# Shaping a nanobody interface with Ribonuclease Z

The target is a protein annotated as Ribonuclease Z from Avrilella dinanensis, and the sequence used here may be a single domain of it. The binding site is an acidic helix near the C-terminus, together with a neighboring loop and nearby helical residues.

Target sequence: MKVKEKGHTVIITQASEAVTDFLDKLTAEYAQFKDKNLIIDLSGENTSDVQLFDSLSEKHRNNKKSFVLVMNHADIDDLEDDIIIVPTLQEAHDVIEMEEIERDLGF

Starting nanobody (VHH): QVQLQESGGGLVQAGGSLRLSCAASGNISSLSAMGWYRQAPGKEREFVAGIKGERTKYADSVKGRFTISRDNAKNTVYLQMNSLKPEDTAVYYCAALSRPDKRLYWGQGTQVTVSS

Structure prediction before any mutation:
């Protein structure tokens, strides 16, 4: 798990570990990220595991922060939630910018 | 499905003005915030301006020079660009956030070229 902070956004990248090990580590370290917008970069991952992030995504979005997954392709049929999945890091940043406008009465 | 169509780009001398338009069509009731991004050759796409309701946001590089506005009757967002500089040269993209569709929608882009 690799972590890069850029302003109010943290980019958390899956390295060579399995997605379940990645999620376990992210969950264990979550307290340090709770007040940041999160980009979860899963570029090398199979889309069938996206639902594993539903609980963490909901928790993070309820705290009025963005939670965006990056995957080269996604299985959107299984998503009933507000998780946004995009193909690139650039689009993840673009989404976060628009979401801050959408929710910005609190700055 | 949502379609975004930009217009108003072109060639202008430094210090000049242009107004960009972005007309939205299709399932426009799904749209929330709308805005403008730009991409200069060899650079990453960057946020320029966005609007939702009465709220607006601007990149620092364009504050005081650019104004975003919306005409809800026409489902159109505008970007008034004043005091243009050569560094404003880019392809300008309209974008709109849809929560039900879980994505940004993008226009095809319109070229703005500012000559010195």
């Amino acid at each position: 798990m690799k972590v890069k902070e850029k302003g109010h956004t943290v980019i958390i990248t899956q390295a060579s570990e399995a997605v379940t090990d990645f999620l376990d580590k992210l969950t264990a370290e979550y307290a340090q990220f709770k007040d940041k917008n999160l980009i979860i970069d899963l570029s090398g991952e199979n889309t069938s595991d996206v639902q594993l992030f539903d609980s963490l995504s909901e928790k993070h979005r309820n705290n009025k922060k963005s939670f965006v997954l990056v995957m080269n392709h996604a299985d959107i049929d299984d998503l009933e939630d507000d998780i946004i999945i995009v193909p690139t890091l650039q689009e993840a940043h673009d989404v976060i910018e628009m979401e801050e406008i959408e929710r910005d009465l609190g700055f | 499905q949502v379609q975004l169509q930009e217009s108003g780009g072109g060639l202008v001398q430094a210090g000049g003005s242009l107004r960009l338009s972005c007309a939205a069509s299709g399932n426009i009731s799904s749209l929330s915030a709308m805005g403008w991004y730009r991409q200069a050759p060899g650079k990453e796409r960057e946020f320029v301006a966005g609007i939702k309701g009465e709220r607006t946001k601007y990149a620092d590089s364009v504050k005081g020079r650019f104004t975003i506005s919306r005409d809800n009757a026409k489902n159109t967002v505008y970007l008034q660009m004043n005091s243009l500089k050569p560094e404003d040269t880019a392809v300008y993209y309209c974008a709109a956030l849809s929560r039900p569709d879980k994505r940004l929608y993008w226009g095809q882009g319109t070229q703005v070229t500012v000559s010195s």

Residues are numbered sequentially along each chain, without an antibody numbering scheme. All structures and binding outcomes here are computational estimates, and none has been measured.

The target helix displays hydrophobic Val95, Met98, Ile101 and Leu105 among acidic Asp94, Glu97, Glu99 and Glu102. The nanobody meets it with its three complementarity-determining regions (CDRs) and with framework residues Tyr37, Arg45, Phe47 and Trp106. Each variant is made from the best design so far, called the parent, and compared with it.

## Along the target helix

Carrying K57Y, the modelled complex appears less stable than the parent. In CDR2, Lys57 forms salt bridges with target Glu97 and Glu100 and rests against Ile101. Tyrosine cannot supply that positive charge, which may explain the loss, although the variant yields no reliable structure to inspect. The parent is kept.

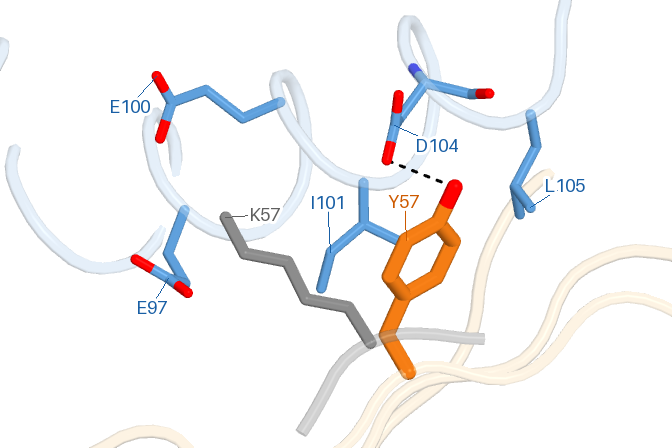
K57Y is shown with the old side chain in gray, the new one in orange, and target Glu97, Glu100, Ile101, Asp104 and Leu105 in blue. In every panel, a dashed line is a polar contact in that particular model; the discussion ignores those that don't recur across predictions.

With L97K/K102F on the binder, predicted binding falls far below the parent's. In CDR3, Leu97 lies against target Met98, Glu99 and Glu102, while Lys102 hydrogen-bonds to the backbone of target Asp81. The variant cannot be placed with confidence. Burying a charge beside methionine could be costly, but neither change is tested alone, and both are dropped.

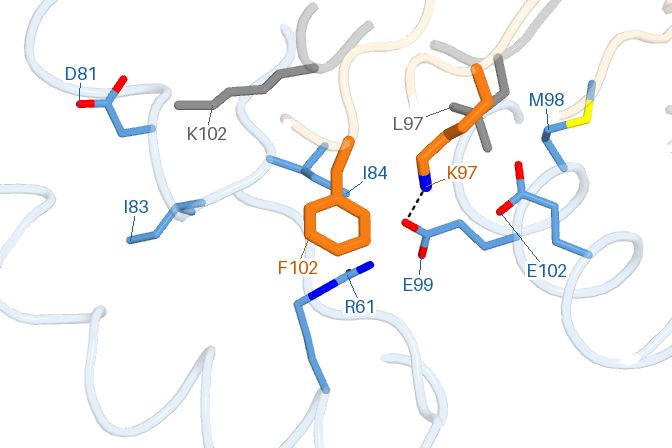
L97K/K102F is shown with target Asp81, Ile84, Met98, Glu99 and Glu102.

Consider A33L/R55G/R99Q. Relative to the parent, predicted affinity is raised. In CDR1, Ala33 reaches only target Ile101, whereas leucine also reaches Met98 and Glu102. In CDR2, Gly55 gives up arginine's hydrogen bond to the target Asp104 backbone and most of its contact with Leu105. In CDR3, Gln99 trades a salt bridge with target Glu99 for a hydrogen bond to Glu102, and removes a positive charge near target Arg61.

Fuller packing and reduced repulsion are both plausible contributors, though their shares cannot be separated. This variant becomes the parent.

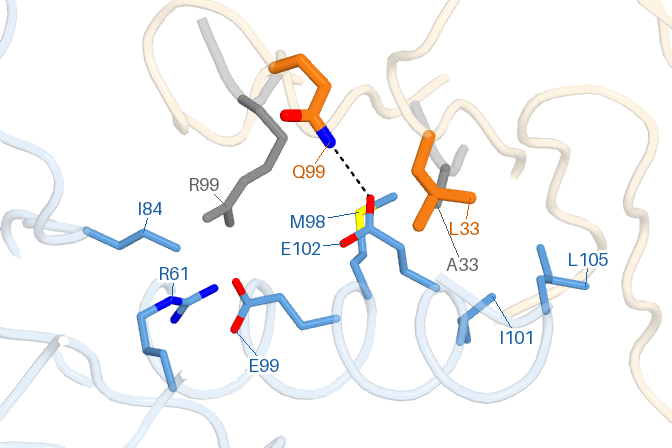
A33L and R99Q are shown with target Arg61, Met98, Glu99, Ile101 and Glu102.

## The helix face and its flanks

When it comes to K57N/K102I/R103F, predicted binding gets worse. Binder Asn57 touches target Ile101 and Leu105 but lacks the salt bridge that Lys57 now makes with Asp104. Binder Ile102 preserves lysine's contact with target Ile84. In CDR3, Phe103 finds no steady partner, whereas Arg103 pairs with target Asp77. The lost charge pairs are a likely cause, and the parent stays.

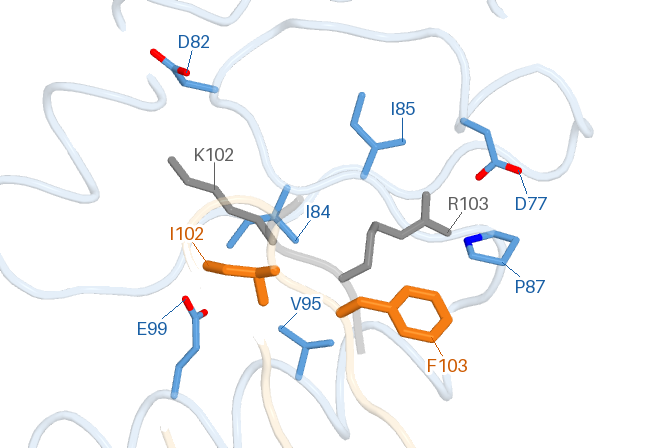
K102I and R103F are shown with target Asp77, Asp82 and Ile84.

The L33P/L97G/R103Y variant, set against the parent, is predicted to bind far worse. It replaces the leucines at 33 and 97 that cover target Met98, along with the arginine that pairs with target Asp77. No dependable binding arrangement emerges. Lost packing, lost charge and altered backbone flexibility could all contribute, and none of the changes is kept.

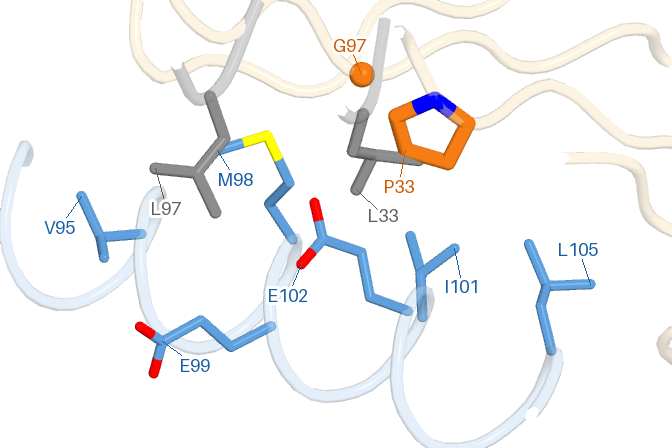
L33P and L97G are shown with target Met98, Glu99, Ile101 and Glu102.

Carrying L33F alone, the computed complex appears far less stable than the parent. Binder Leu33 fits among target Met98, Ile101 and Glu102. The variant's placement is too uncertain to assign contacts, but a rigid aromatic ring may simply be too large for this space. Leucine remains.

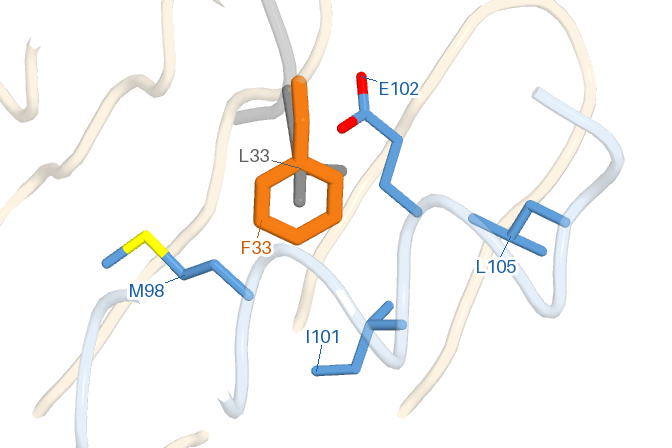
L33F is shown with target Met98, Ile101, Glu102 and Leu105.

With L104N in CDR3, predicted binding drops sharply. Leu104 lies against target Asp94, Val95 and Met98. Asparagine still touches Val95 and Met98 and adds a hydrogen bond to the Asp94 backbone. That bond apparently cannot repay the cost of stripping water from an amide and placing it against hydrophobic side chains. The change is discarded.

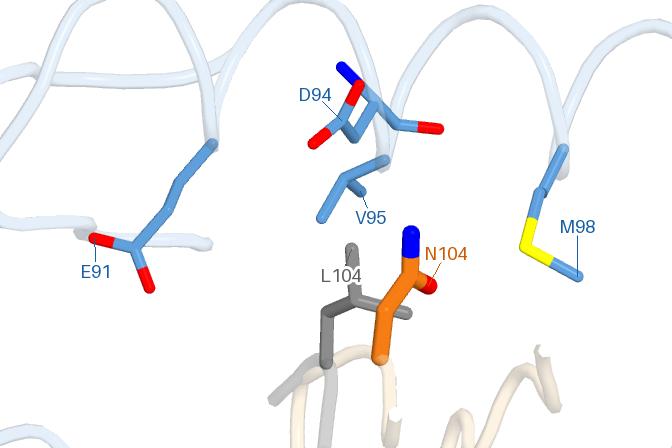
L104N is shown with target Asp94, Val95 and Met98.

## The edges of the site

Consider G55A in CDR2. Expected affinity is lowered relative to the parent. Glycine only grazes target Leu105, while alanine packs against it, so the contacts alone do not explain the result. The loop may need a backbone conformation that glycine adopts more easily. Gly55 stays.

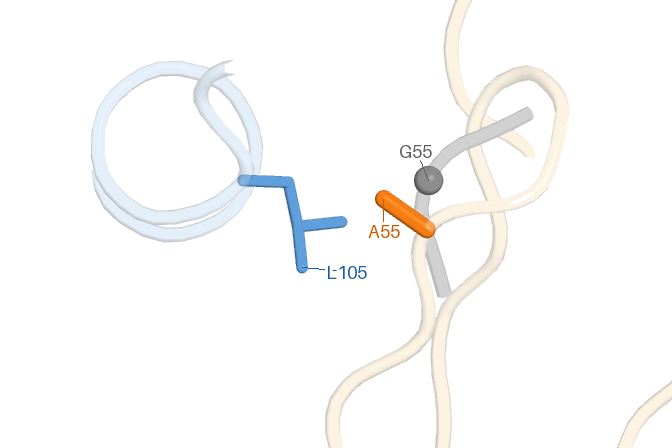
G55A is shown beside target Leu105.

Turning to K57Y/R103L, predicted binding gets much worse. In the parent, Lys57 touches target Ile101 and pairs with Asp104, while Arg103 pairs with target Asp77. The variant has no trustworthy bound structure, but removing these positive charges probably weakens attraction to the acidic surface. The parent is retained.

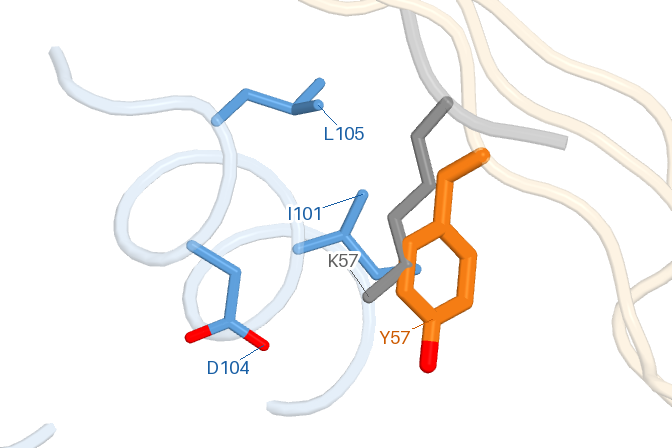
K57Y is shown with target Ile101, Asp104 and Leu105.

The I28V/R103K variant is compared with the parent, and its computed binding is judged better. Neither isoleucine nor valine at CDR1 position 28 makes steady contact with the target, and Lys103 preserves the salt bridge to target Asp77. Elsewhere, binder Lys52 gains contact with target Leu105, and binder Gln99 gains a hydrogen bond to target Glu99. The benefit may therefore be indirect, and it cannot be assigned to either change. Both pass into the new parent.

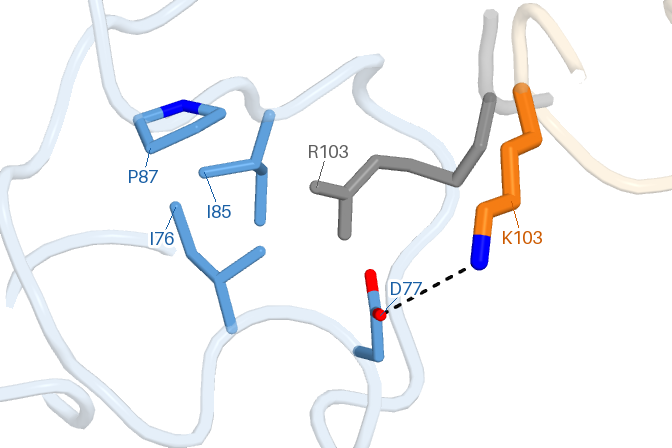
R103K is shown with target Ile76, Asp77, Ile85 and Pro87.

## Between the helix and the neighboring loop

Carrying L33V/K102P/K103A, the modelled complex appears less stable than the parent. The shorter Val33 retains contact with target Glu102 but no longer reaches Met98 or Ile101. Binder Pro102 keeps target Ile84 and loses Asp82, and Ala103 cannot form the salt bridge with target Asp77. Any of these losses could matter, and the variant is set aside.

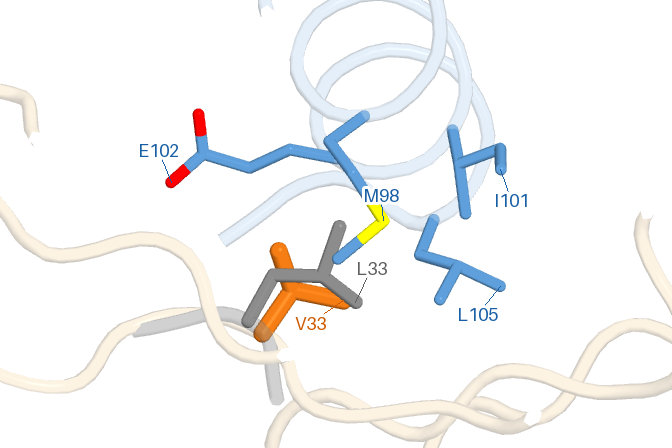
L33V is shown with target Met98, Ile101, Glu102 and Leu105.

With S32G/L97F/K102L on the binder, predicted binding goes down. Glycine at CDR1 position 32 removes serine's hydrogen bond to target Glu102. Binder Phe97 keeps target Met98 and Glu99 but exchanges Glu102 for Val95, while binder Leu102 touches target Asp82 and Ile84 as lysine does. A looser hold on target Glu102 may be responsible, although binder Lys52 gains a salt bridge to it. The parent stands.

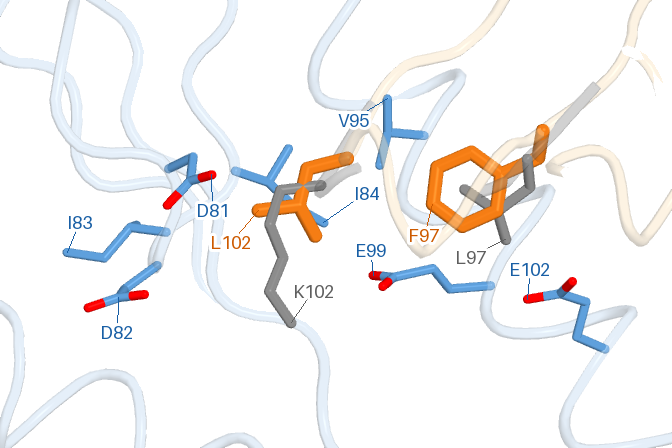
L97F and K102L are shown with target Asp82, Ile84, Val95, Glu99 and Glu102.

## CDR2 and the target's C-terminus

Consider K52N/A95I/K102Y. Predicted affinity is greatly lowered. In CDR2, Lys52 lies along target Glu102, Leu105 and Phe107 and hydrogen-bonds to the Gly106 backbone. Asparagine bonds to Glu102 and keeps Phe107, but loses Leu105 and Gly106. In CDR3, Ile95 presses on target Met98, which alanine only brushes, and Tyr102 keeps target Ile84 but loses Asp82.

Binder Leu97 and Gln99 also lose their contacts with target Glu99, suggesting a wider disturbance that cannot be traced to one change. None is carried forward.

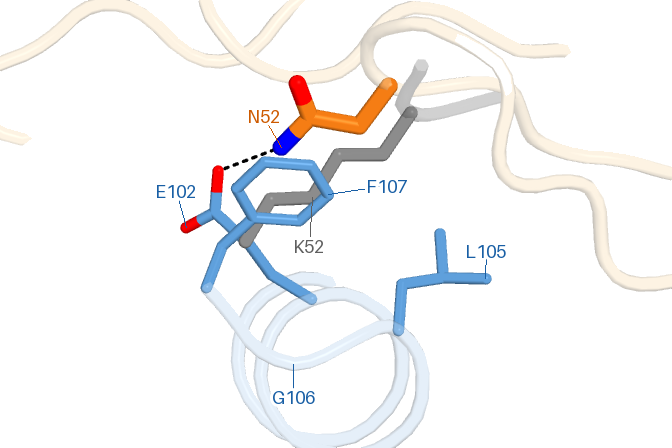
K52N is shown with target Glu102, Leu105, Gly106 and Phe107.

As for G55S, modelled binding gets worse. Like alanine, serine makes fuller contact with target Leu105 than glycine does. A small polar side chain and a small nonpolar one thus give the same result, supporting the inference that this loop benefits from glycine's backbone freedom. Glycine is kept.

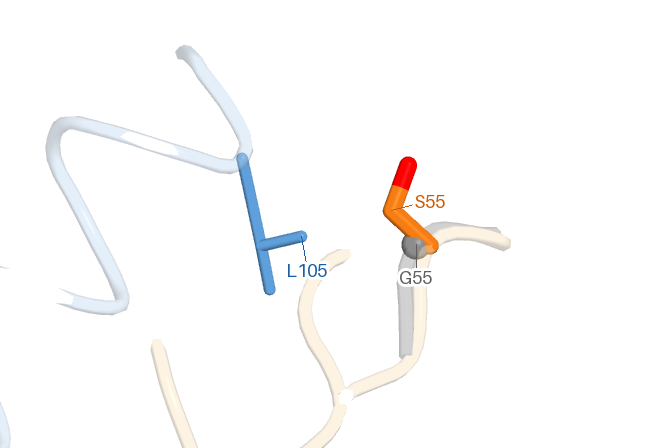
G55S is shown beside target Leu105.

The G53W/G55F variant, weighed against the parent, is predicted to bind far worse. The parent's CDR2 glycines make little or no target contact, whereas Trp53 reaches target Phe107, and Phe55 reaches both Leu105 and Phe107. Binder Lys52 gains a salt bridge to target Glu102 but loses Leu105, and binder Leu97 loses target Glu102. The rings may distort the loop and displace existing packing. Both changes are dropped.

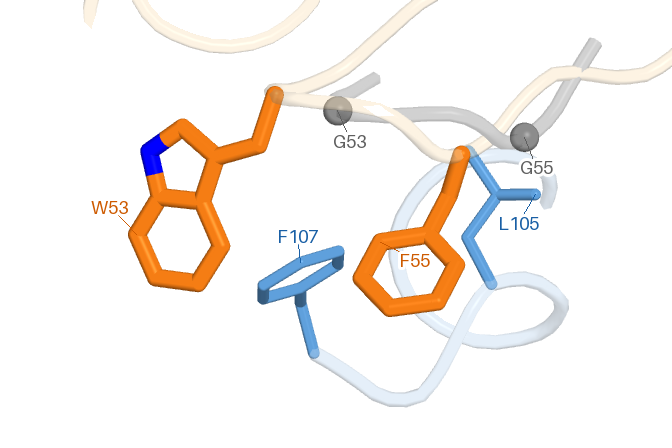
G53W/G55F is shown with target Leu105 and Phe107.

Carrying K52L, the computed complex appears more stable than the parent. Leucine keeps the packing against target Glu102 and Leu105 while giving up Phe107 and the hydrogen bond to Gly106. Binder Lys102 also comes near the like charge of target Arg61. These contacts do not by themselves explain the gain, but leucine may provide the useful packing without the cost of partly burying a charge. The change is adopted.

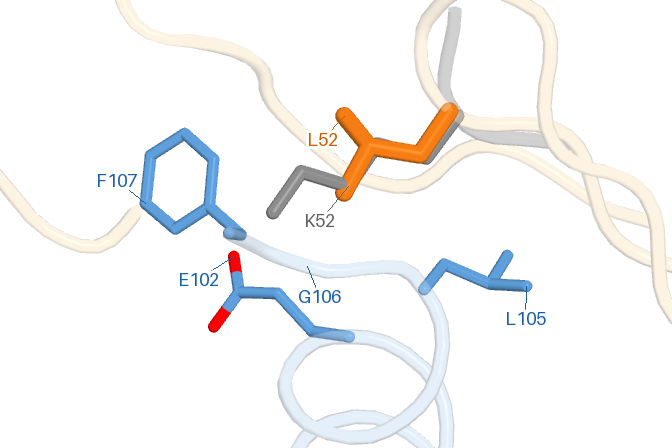
K52L is shown with target Glu102, Leu105, Gly106 and Phe107.

## The interface as a whole

The best design carries I28V/A33L/K52L/R55G/R99Q/R103K. It is predicted to bind far better than the starting nanobody, and its interface is modelled with confidence.

Final sequence: QVQLQESGGGLVQAGGSLRLSCAASGNVSSLSLMGWYRQAPGKEREFVAGILGEGTKYADSVKGRFTISRDNAKNTVYLQMNSLKPEDTAVYYCAALSQPDKKLYWGQGTQVTVSS

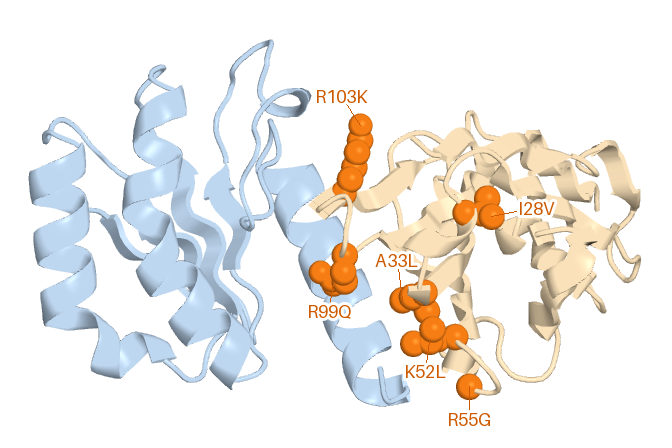
The final complex is shown with the target in pale blue, the binder in pale orange, and side chains that differ from the start as orange spheres.

The predictions favor aliphatic packing along the target helix, with leucines at binder positions 33, 97 and 104 around target Met98 and another at 52 against target Leu105. Single changes support this at 33, 52 and 104, while the evidence at 97 comes from combinations. Framework Tyr37, Arg45, Phe47 and Trp106 complete this face, though they are never varied.

Around that core, the favored binder offers polar partners: Ser32 for target Glu102, neutral Gln99 for target Arg61, Glu99 and Glu102, and a positive side chain at 103 for target Asp77. It also retains Lys57 and Lys102, although the latter is only ever replaced alongside other changes.

The predictions argue against an aromatic ring at binder position 33 or 57, a polar amide at 104, and replacing the glycine at 55. On this target, an added contact or hydrogen bond does not ensure better predicted binding, so each side chain should also suit the space and polarity of its surroundings.